Client: How can a small helical binder grip a site that mixes exposed greasy side chains with charges and bare backbone groups? The target is bacterial triosephosphate isomerase, a glycolytic enzyme.

The target sequence is MNKRMIVAANWKMNKNLNEASEFLEKLDFQLSENDNQSSVIIFPPFIGLEILAGKFNSDNFYLGAQNFHYEESGAFTGEVSIPMLENIGIDYAIIGHSERRILFYENNNLINKKIKSCLASSINPILCIGESMEQRDKDLTEHTLKDQLKSGLEEINVSNLDKIIIAYEPIWAIGTGKTATVDQIYTTHQQIEGILRELFNGKSFDLPILYGGSVNDINAREIGMIDNVSGFLIGGASLKIETFCEILDLCNFNK

The starting binder, 65 residues long, is QIDFSPEELDTAKSMMADFLERAREEYADDGEMQENIAELQEMLAEVETNEDMEEVIELYRKYMQ

Computed backbone of the complex, before any changes:
């Protein structure tokens, strides 16, 4: 199987600048020593992001923002805008992560505004979607994901779809040690592909769909071998360099 | 504050239930936290409005500090 994976690390609210620098120095060394063909994206906290972006520029290595404000500027004390992120060379931003949807009250309208803001810039949005266990138990997974995709991508120009990455993170699998089965991941990623075709009038495109649901060094190879999994959005397992590098090695499917 | 549609509120309730189950497993050996989580689960079952949901989320944040 010749497959170029996207391996993304969502550090959440972890690592100060010194810890981030130490991790990235080790990662940079590993990338230089190995024939890694995966795209590696790290999402550190805002603090120190500009320094990290200026310091680490290995091939296939990227940095992204965990959050931002959709307005370009103004009286939004404490917020960081897309133009600020562009100015320091950030390539990706996470939008609609379940923790922000719930703990920070980000509704569908706000998520759509954030996606539009990214698409008006050089920054590629990673739109997070996912269903709860109750929704899955009631056979509402496809309905839930359709609502999230329809609202998130409302009024999006088809010409911008190649900038978008989808991250499928079933809520019940985030941080629990539980993960979806191979069949569940495959079927759900198929449903996401079908929803996108429906929303954009049958236009075919190779939009990456990442899986994020307690991915670790034990399950990464099996999940990565699933044909319609383009990569991972990794939480806790991404915080230790040894574990993260092992996941990268397991995802190197080129022969 | 919270501006969820009725459908968004239903989704938020089910997502918070998943967050509470994750917390219940994470704090399995912490009896005080188990009582706090049980209280949140009972409150969540009674949520009917955005204001009800905001109360649950704010208490969740307080307990998870």
């Amino acid at each position: 199987m010749n497959k170029r994976m996207i391996v993304a690390a969502n550090w959440k609210m972890n690592k100060n600048l010194n810890e981030a620098s130490e991790f990235l120095e080790k990662l940079d060394f590993q990338l230089s020593e190995n024939d890694n063909q995966s795209s590696v994206i790290i999402f550190p906290p805002f603090i120190g992001l500009e320094i990290l972006a200026g310091k680490f520029n290995s091939d296939n290595f990227y940095l992204g923002a965990q959050n931002f404000h959709y307005e370009e500027s103004g009286a939004f004390t404490g917020e960081v805008s897309i133009p600020m992120l562009e100015n320091i060379g950030i390539d990706y931003a996470i939008i609609g992560h379940s923790e922000r949807r719930i703990l920070f009250y980000e509704n569908n309208n706000l998520i759509n505004k954030k996606i539009k803001s990214c698409l008006a810039s050089s920054i590629n949005p990673i739109l997070c979607i996912g269903e709860s266990m109750e929704q899955r138990d009631k056979d509402l997974t496809e309905h839930t994901l359709k609502d999230q995709l329809k609202s998130g991508l409302e009024e999006i120009n088809v010409s911008n779809l190649d900038k978008i990455i989808i991250a499928y993170e079933p809520i019940w699998a985030i941080g629990t040690g539980k993960t979806a089965t191979v069949d569940q991941i495959y079927t759900t990623h198929q449903q996401i592909e079908g929803i996108l075709r429906e929303l954009f009038n049958g236009k075919s495109f190779d939009l990456p769909i990442l899986y994020g649901g307690s991915v670790n060094d034990i399950n990464a190879r099996e999940i990565g071998m699933i044909d319609n999994v383009s990569g991972f959005l990794i939480g806790g397992a991404s915080l230790k360099i040894e574990t993260f590098c092992e996941i990268l090695d397991l995802c190197n499917f080129n022969k | 504050q919270i501006d969820f549609s009725p459908e968004e509120l239903d989704t938020a309730k089910s997502m918070m239930a998943d967050f509470l189950e994750r917390a219940r497993e994470e704090y399995a050996d912490d009896g005080e936290m188990q009582e706090n989580i049980a209280e949140l689960q009972e409150m969540l079952a009674e949520v009917e409005t955005n204001e009800d949901m905001e109360e649950v989320i704010e208490l969740y944040r307080k307990y998870m500090q």

Consultant: It has to cover the nonpolar surface while supplying partners for any polar groups it takes out of water. The binder's first helix lies across the target's Ile102 and Ile171 and extends to the loop around Gly175. Its third helix meets the target's Leu103 and Tyr105, and its N-terminal loop also rests on that tyrosine. Every structure and outcome here comes from a prediction, with no laboratory measurement behind it.

Client: What happens with valine in place of Ile57, in the binder's third helix?

Consultant: Predicted binding is stronger. Valine keeps isoleucine's contacts with the target's Leu103 and Tyr105, and the binder's Met16 now reaches the target's Ile102. Being a carbon shorter, valine may let the neighboring helices settle more closely. This mutant becomes the best design so far.

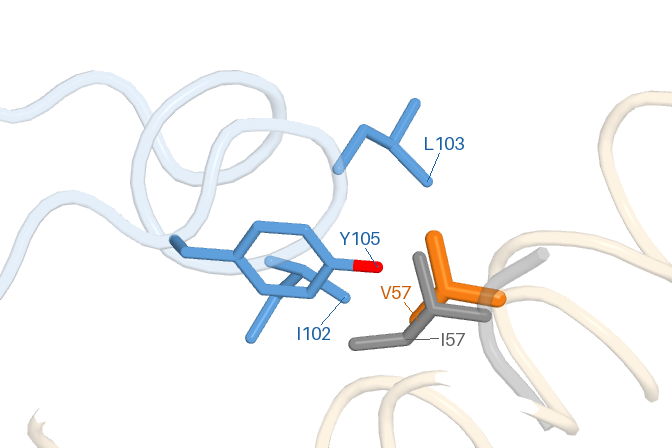
Valine in place of Ile57 near the target's Ile102, Leu103 and Tyr105, with the old side chain gray, the new one orange and target residues blue. The close-ups each come from a single predicted structure, whose polar contacts are dashed; the text counts only contacts that most of the models share.

Client: And asparagine in place of Asp18, in the first helix?

Consultant: The calculation strongly disfavors it. Aspartate sits against the target's Ser132, Ile171 and Trp172, hydrogen bonding to the backbone of Met133 and Trp172. With asparagine, the binder cannot be placed reliably. The two are nearly the same size, so I infer that the site prefers a charged carboxylate, which accepts hydrogen bonds through both oxygens. Asp18 stays.

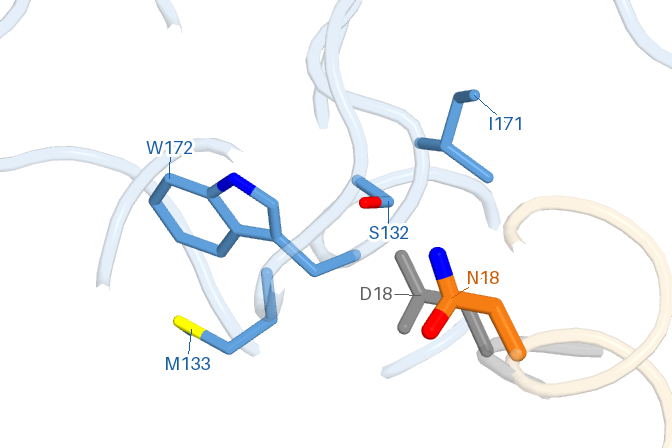
Asparagine in place of Asp18, with the target's Ser132, Met133, Ile171 and Trp172.

Client: How about aspartate in place of Glu8, alanine in place of Glu54 and phenylalanine in place of Glu58, all together?

Consultant: Predicted binding is much weaker, and the mutant is dropped. Glu8, in the first helix, hydrogen bonds to the side chain and backbone of the target's Asn108. The shorter aspartate loses those bonds and lies near the target's Asp147, a like charge. In the third helix, Ala54 only grazes the Tyr105 that Glu54 leaned on, and Phe58 finds no lasting contact where Glu58 had a marginal one. Position 8 is a plausible culprit, but the effects cannot be separated.

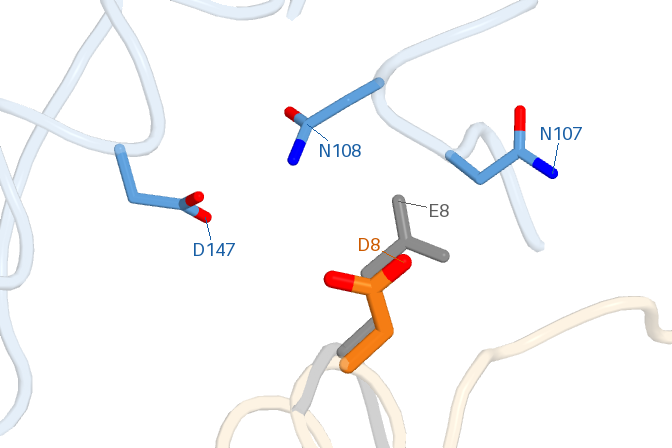
Aspartate in place of Glu8, with the target's Asn107, Asn108 and Asp147.

Client: What does lysine in place of Arg61 do?

Consultant: It is favored by the calculation and joins Val57 in the best design so far. Both residues hydrogen bond from the third helix to the backbone of the target's Leu103, but arginine rests on the target's Phe104, whereas lysine lies against Leu103 itself. The binder's Glu58 also gains a hydrogen bond to the target's Tyr105. The slimmer side chain may fit this edge better while keeping the positive charge.

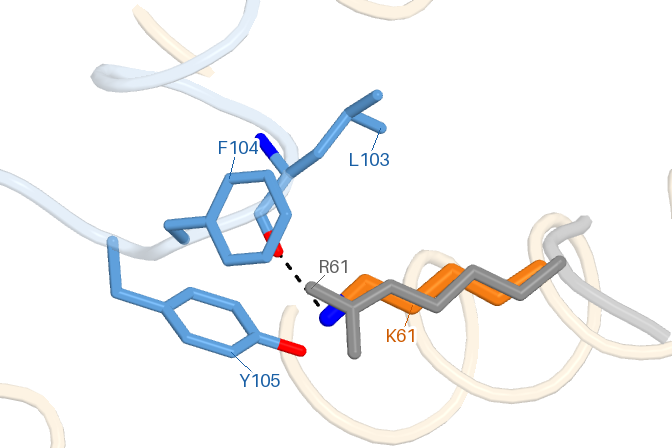
Lysine in place of Arg61, with the target's Leu103, Phe104 and Tyr105.

Client: Suppose we put proline in place of Ile2.

Consultant: Predicted binding is essentially unchanged, so isoleucine remains for now. Either residue lies against the target's Tyr105. Proline offers a nonpolar face to the aromatic ring, and in this terminal loop it has no helix to disrupt.

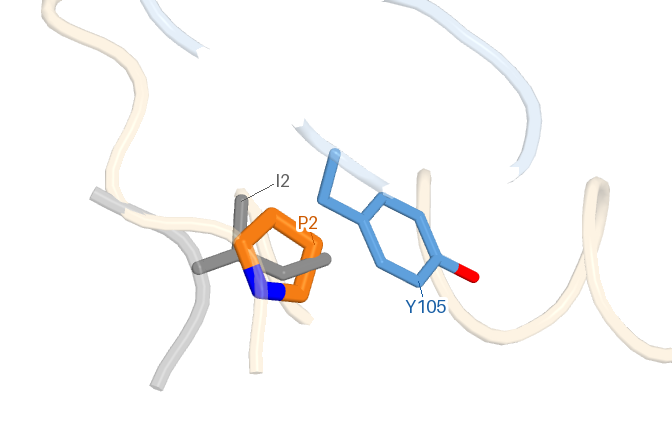
Proline in place of Ile2, beside the target's Tyr105.

Client: And glycine in place of Tyr60?

Consultant: That makes predicted binding far weaker. Tyrosine covers the target's Leu103, while glycine has no side chain to do so. Glycine also tends to destabilize helices, so the third helix itself may suffer. A new hydrogen bond between the binder's Glu7 and the target's His143 does not make up the loss, and Tyr60 is kept.

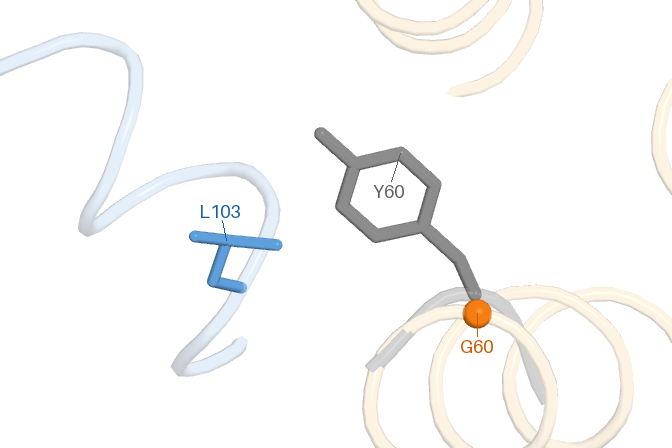
Glycine in place of Tyr60, beside the target's Leu103.

Client: What about leucine in place of Asp18?

Consultant: It is heavily disfavored by the calculation and is set aside. No dependable bound arrangement emerges. Leucine might seem suited to the target's Ile171 and Trp172, but it cannot take over aspartate's hydrogen bonds to the backbone of Met133 and Trp172. Together with the asparagine result, this suggests that the carboxylate matters more than filling the space.

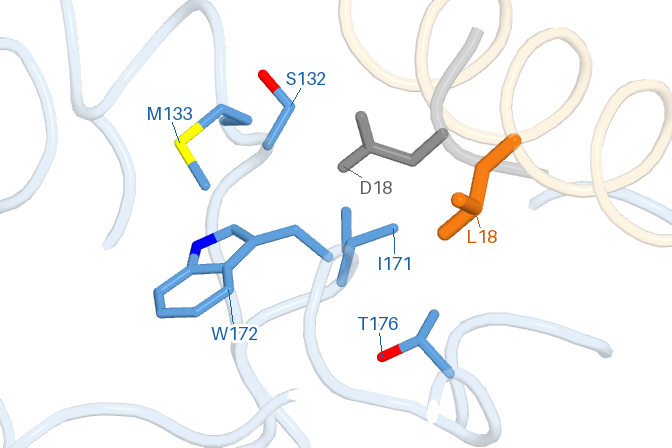
Leucine in place of Asp18, with the target's Ser132, Met133, Ile171, Trp172 and Thr176.

Client: How does a mutant fare with asparagine in place of Asp3, asparagine in place of Glu7 and leucine in place of Glu58?

Consultant: Predicted binding is weaker, so it is not carried forward. Position 3 keeps its hydrogen bond to the target's Asn107, which is made through the binder's backbone. Asn7 removes a negative charge near the target's Asp147 but makes no stable contact. Leu58 gives up glutamate's hydrogen bond to the target's Tyr105 and hardly meets the ring. That lost bond could explain the decline, although it is not tested alone.

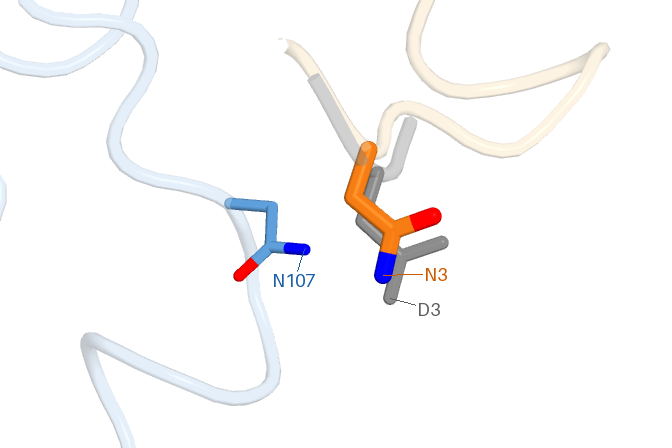
Asparagine in place of Asp3, beside the target's Asn107.

Client: Take proline in place of Ile2, alanine in place of Arg22 and lysine in place of Arg24.

Consultant: The calculation sees little difference, and the best design so far stands. Proline again meets the target's Tyr105, and neither residue at position 24 engages the target. Arg22 hydrogen bonds to the backbone of the target's Ile174 and lies along Gly175 and Thr176, while alanine only brushes them. Those contacts look substantial, yet they seem dispensable in this combination.

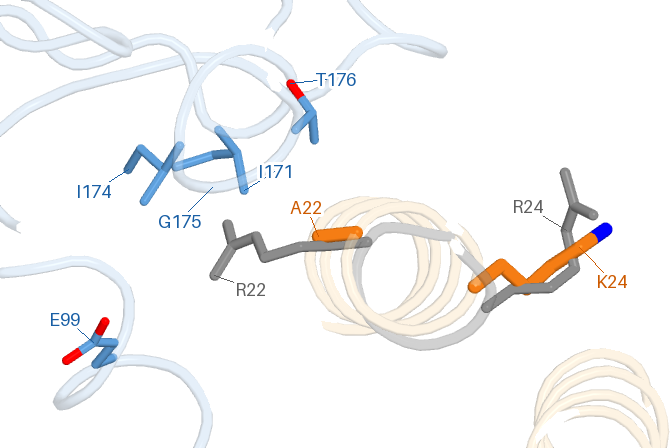
Alanine in place of Arg22 and lysine in place of Arg24, with the target's Glu99, Ile171, Ile174, Gly175 and Thr176.

Client: What comes of leucine in place of Met15, leucine in place of Phe19 and tyrosine in place of Lys61?

Consultant: Much weaker predicted binding, and none of them is kept. Met15 and Phe19, a helical turn apart, both cover the target's Ile102 and Ile171, and Phe19 also reaches Ser98, Glu99 and Leu103. Lys61 bonds to that leucine's backbone. The mutant has no trustworthy placement, so there are no new contacts to read. Leucine may lack methionine's reach or phenylalanine's broad face, but any of these replacements could be responsible.

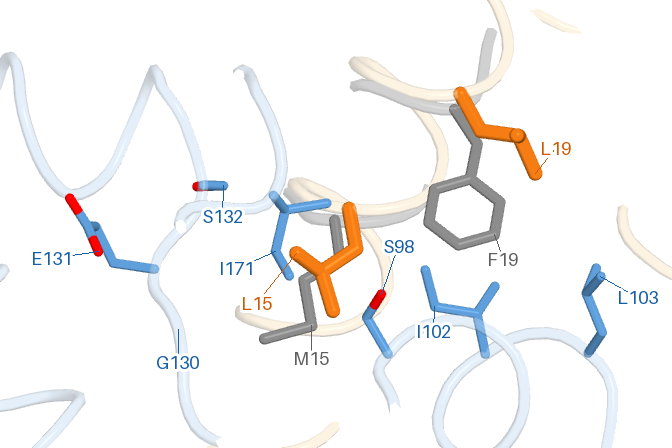
Leucine in place of both Met15 and Phe19, with target residues including Ser98, Ile102, Leu103 and Ile171.

Client: And proline in place of Ile2, asparagine in place of Asp3 and serine in place of Thr11?

Consultant: This mutant is favored by the calculation, and all three replacements enter the best design so far. Pro2 still rests on the target's Tyr105, Asn3 retains the backbone hydrogen bond to Asn107, and Ser11, in the first helix, bonds to the target's Gln135 as threonine did. The contacts therefore do not explain the gain. Proline alone made no difference, and neither of the others is isolated, so credit belongs to the set.

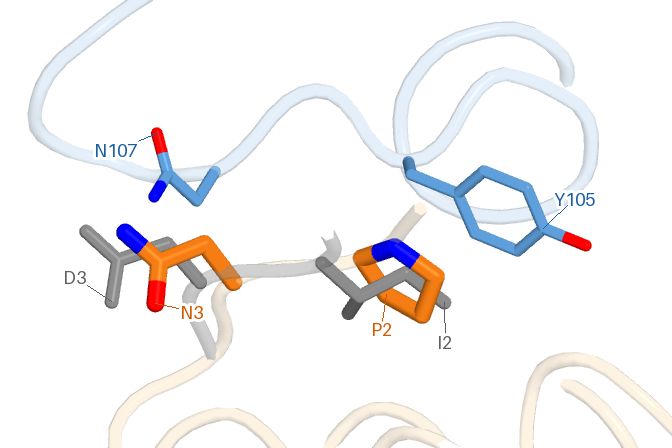
Proline in place of Ile2 and asparagine in place of Asp3, with the target's Tyr105 and Asn107.

Client: What is the effect of serine in place of Phe19?

Consultant: Predicted binding becomes far weaker, so phenylalanine stays. Its ring spans the target's Ser98, Glu99, Ile102, Leu103 and Ile171, whereas small, polar serine scarcely reaches Ile102. The binder's Met16 also loses Ile102, and its Asp18 loses the bond to the target's Trp172 backbone. New contacts from the binder's Asp18 to Met133 and Arg22 to the Ile171 backbone do not compensate. The ring probably both covers the nonpolar patch and positions its neighbors.

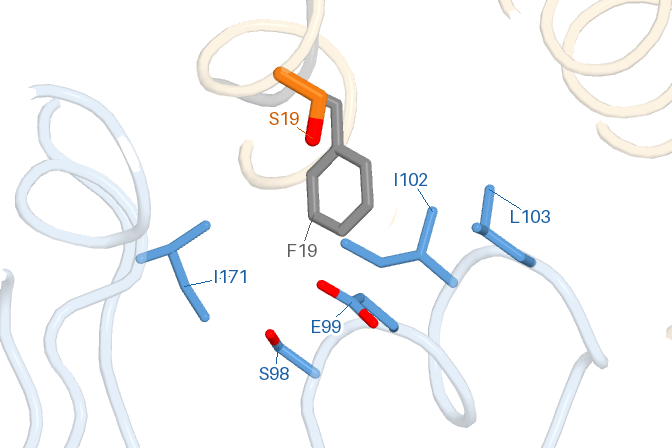
Serine in place of Phe19, with the target's Ser98, Glu99, Ile102, Leu103 and Ile171.

Client: How does tyrosine in place of Phe4 compare?

Consultant: Predicted binding holds about level, and Phe4 is retained. In the terminal loop, phenylalanine touches the target's Tyr105 and Asn107. Tyrosine keeps the Tyr105 contact and trades the other for a hydrogen bond to the backbone of the target's Arg101. The new bond may merely repay the cost of pulling a hydroxyl out of water.

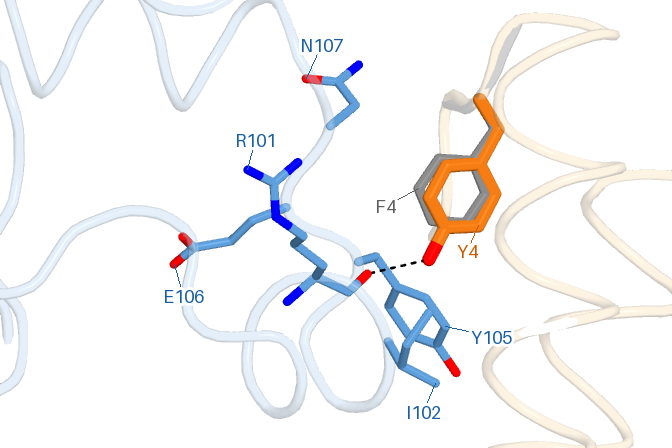
Tyrosine in place of Phe4, with target residues including Arg101, Tyr105 and Asn107.

Client: What about isoleucine in place of Pro2, tryptophan in place of Phe4 and arginine in place of Lys61?

Consultant: The calculation disfavors that mutant, so it goes no further. Ile2 keeps the contact with the target's Tyr105, and Trp4 meets Tyr105 and Asn107 as phenylalanine did. Arg61 keeps the backbone hydrogen bond but shifts its packing from the target's Leu103 back to Phe104. Undoing the earlier favorable lysine replacement likely contributes, which leaves tryptophan's own effect unknown.

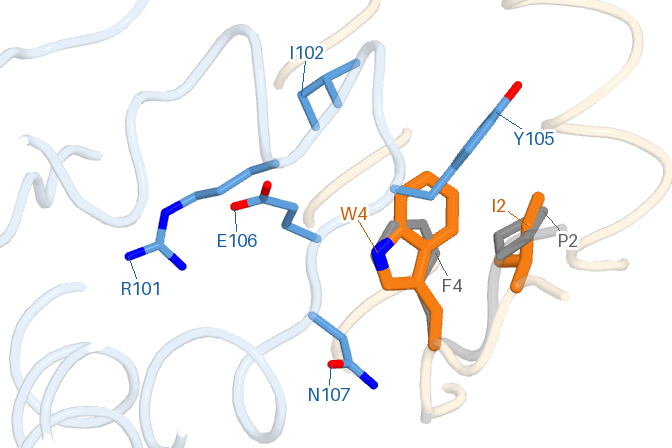
Tryptophan in place of Phe4 and isoleucine in place of Pro2, with target residues including Tyr105 and Asn107.

Client: And valine in place of Glu25?

Consultant: There is no appreciable change in predicted binding, and glutamate stays. Glu25 forms a salt bridge with the target's Lys178, while valine just skims the target's Thr176. A charge pair at the rim probably adds little because water competes for both partners.

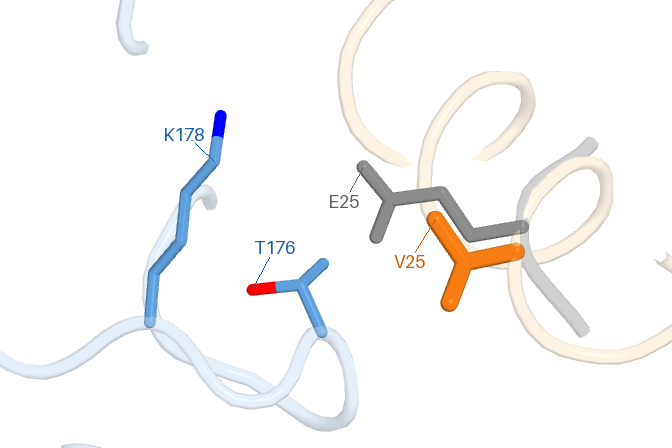
Valine in place of Glu25, with the target's Thr176 and Lys178.

Client: What happens with asparagine in place of Ala12?

Consultant: The calculation rates it about the same, so it is not adopted. Alanine, in the first helix, is only marginally in contact with the target's Ile102. Asparagine presses against it, but the binder's Met16 loses its own contact there, so one may simply offset the other.

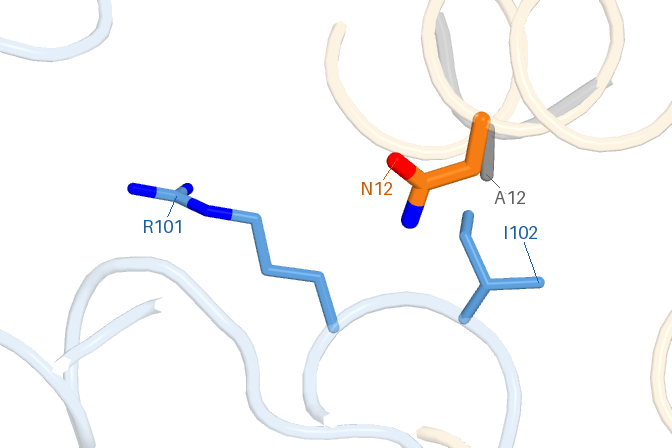
Asparagine in place of Ala12, with the target's Arg101 and Ile102.

Client: Which design comes out best overall?

Consultant: The one carrying Pro2, Asn3, Ser11, Val57 and Lys61. Its predicted binding is far stronger than the starting binder's, and its interface is modelled with confidence.

Its sequence is QPNFSPEELDSAKSMMADFLERAREEYADDGEMQENIAELQEMLAEVETNEDMEEVVELYKKYMQ

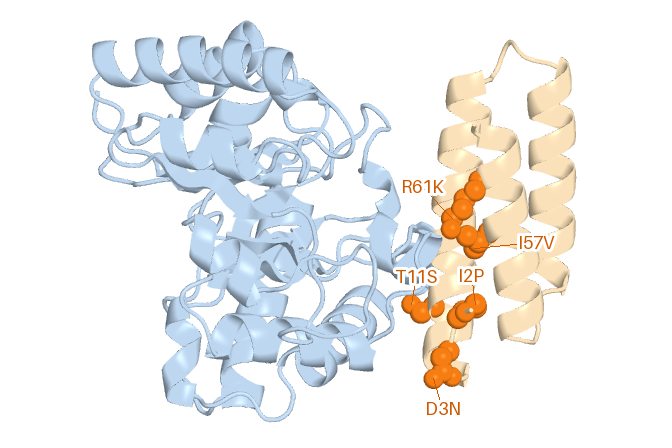
The whole final complex, with the target pale blue, the binder pale orange and the side chains that differ from the start as orange spheres.

Client: So what does this target want from a binder?

Consultant: The predictions favor aspartate at binder position 18, facing the backbone of the target's Met133 and Trp172, and broad nonpolar cover over the target's Ile102, Leu103 and Ile171. The binder's Phe19 and Tyr60 supply that cover, probably helped by Met15. Beside the target's Leu103, the calculation prefers valine to isoleucine at binder position 57 and lysine to arginine at 61.

Glutamates at binder positions 8 and 58, which hydrogen bond to the target's Asn108 and Tyr105, seem worth keeping, though that evidence comes from combined replacements. Pro2, Asn3 and Ser11 are likewise favored as a group. Binder positions 2, 4, 12 and 25, and apparently 22 and 24, allow some variation. The predictions argue most clearly against neutralizing Asp18, even with a similar shape, and against stripping the aromatic ring from position 19 or 60.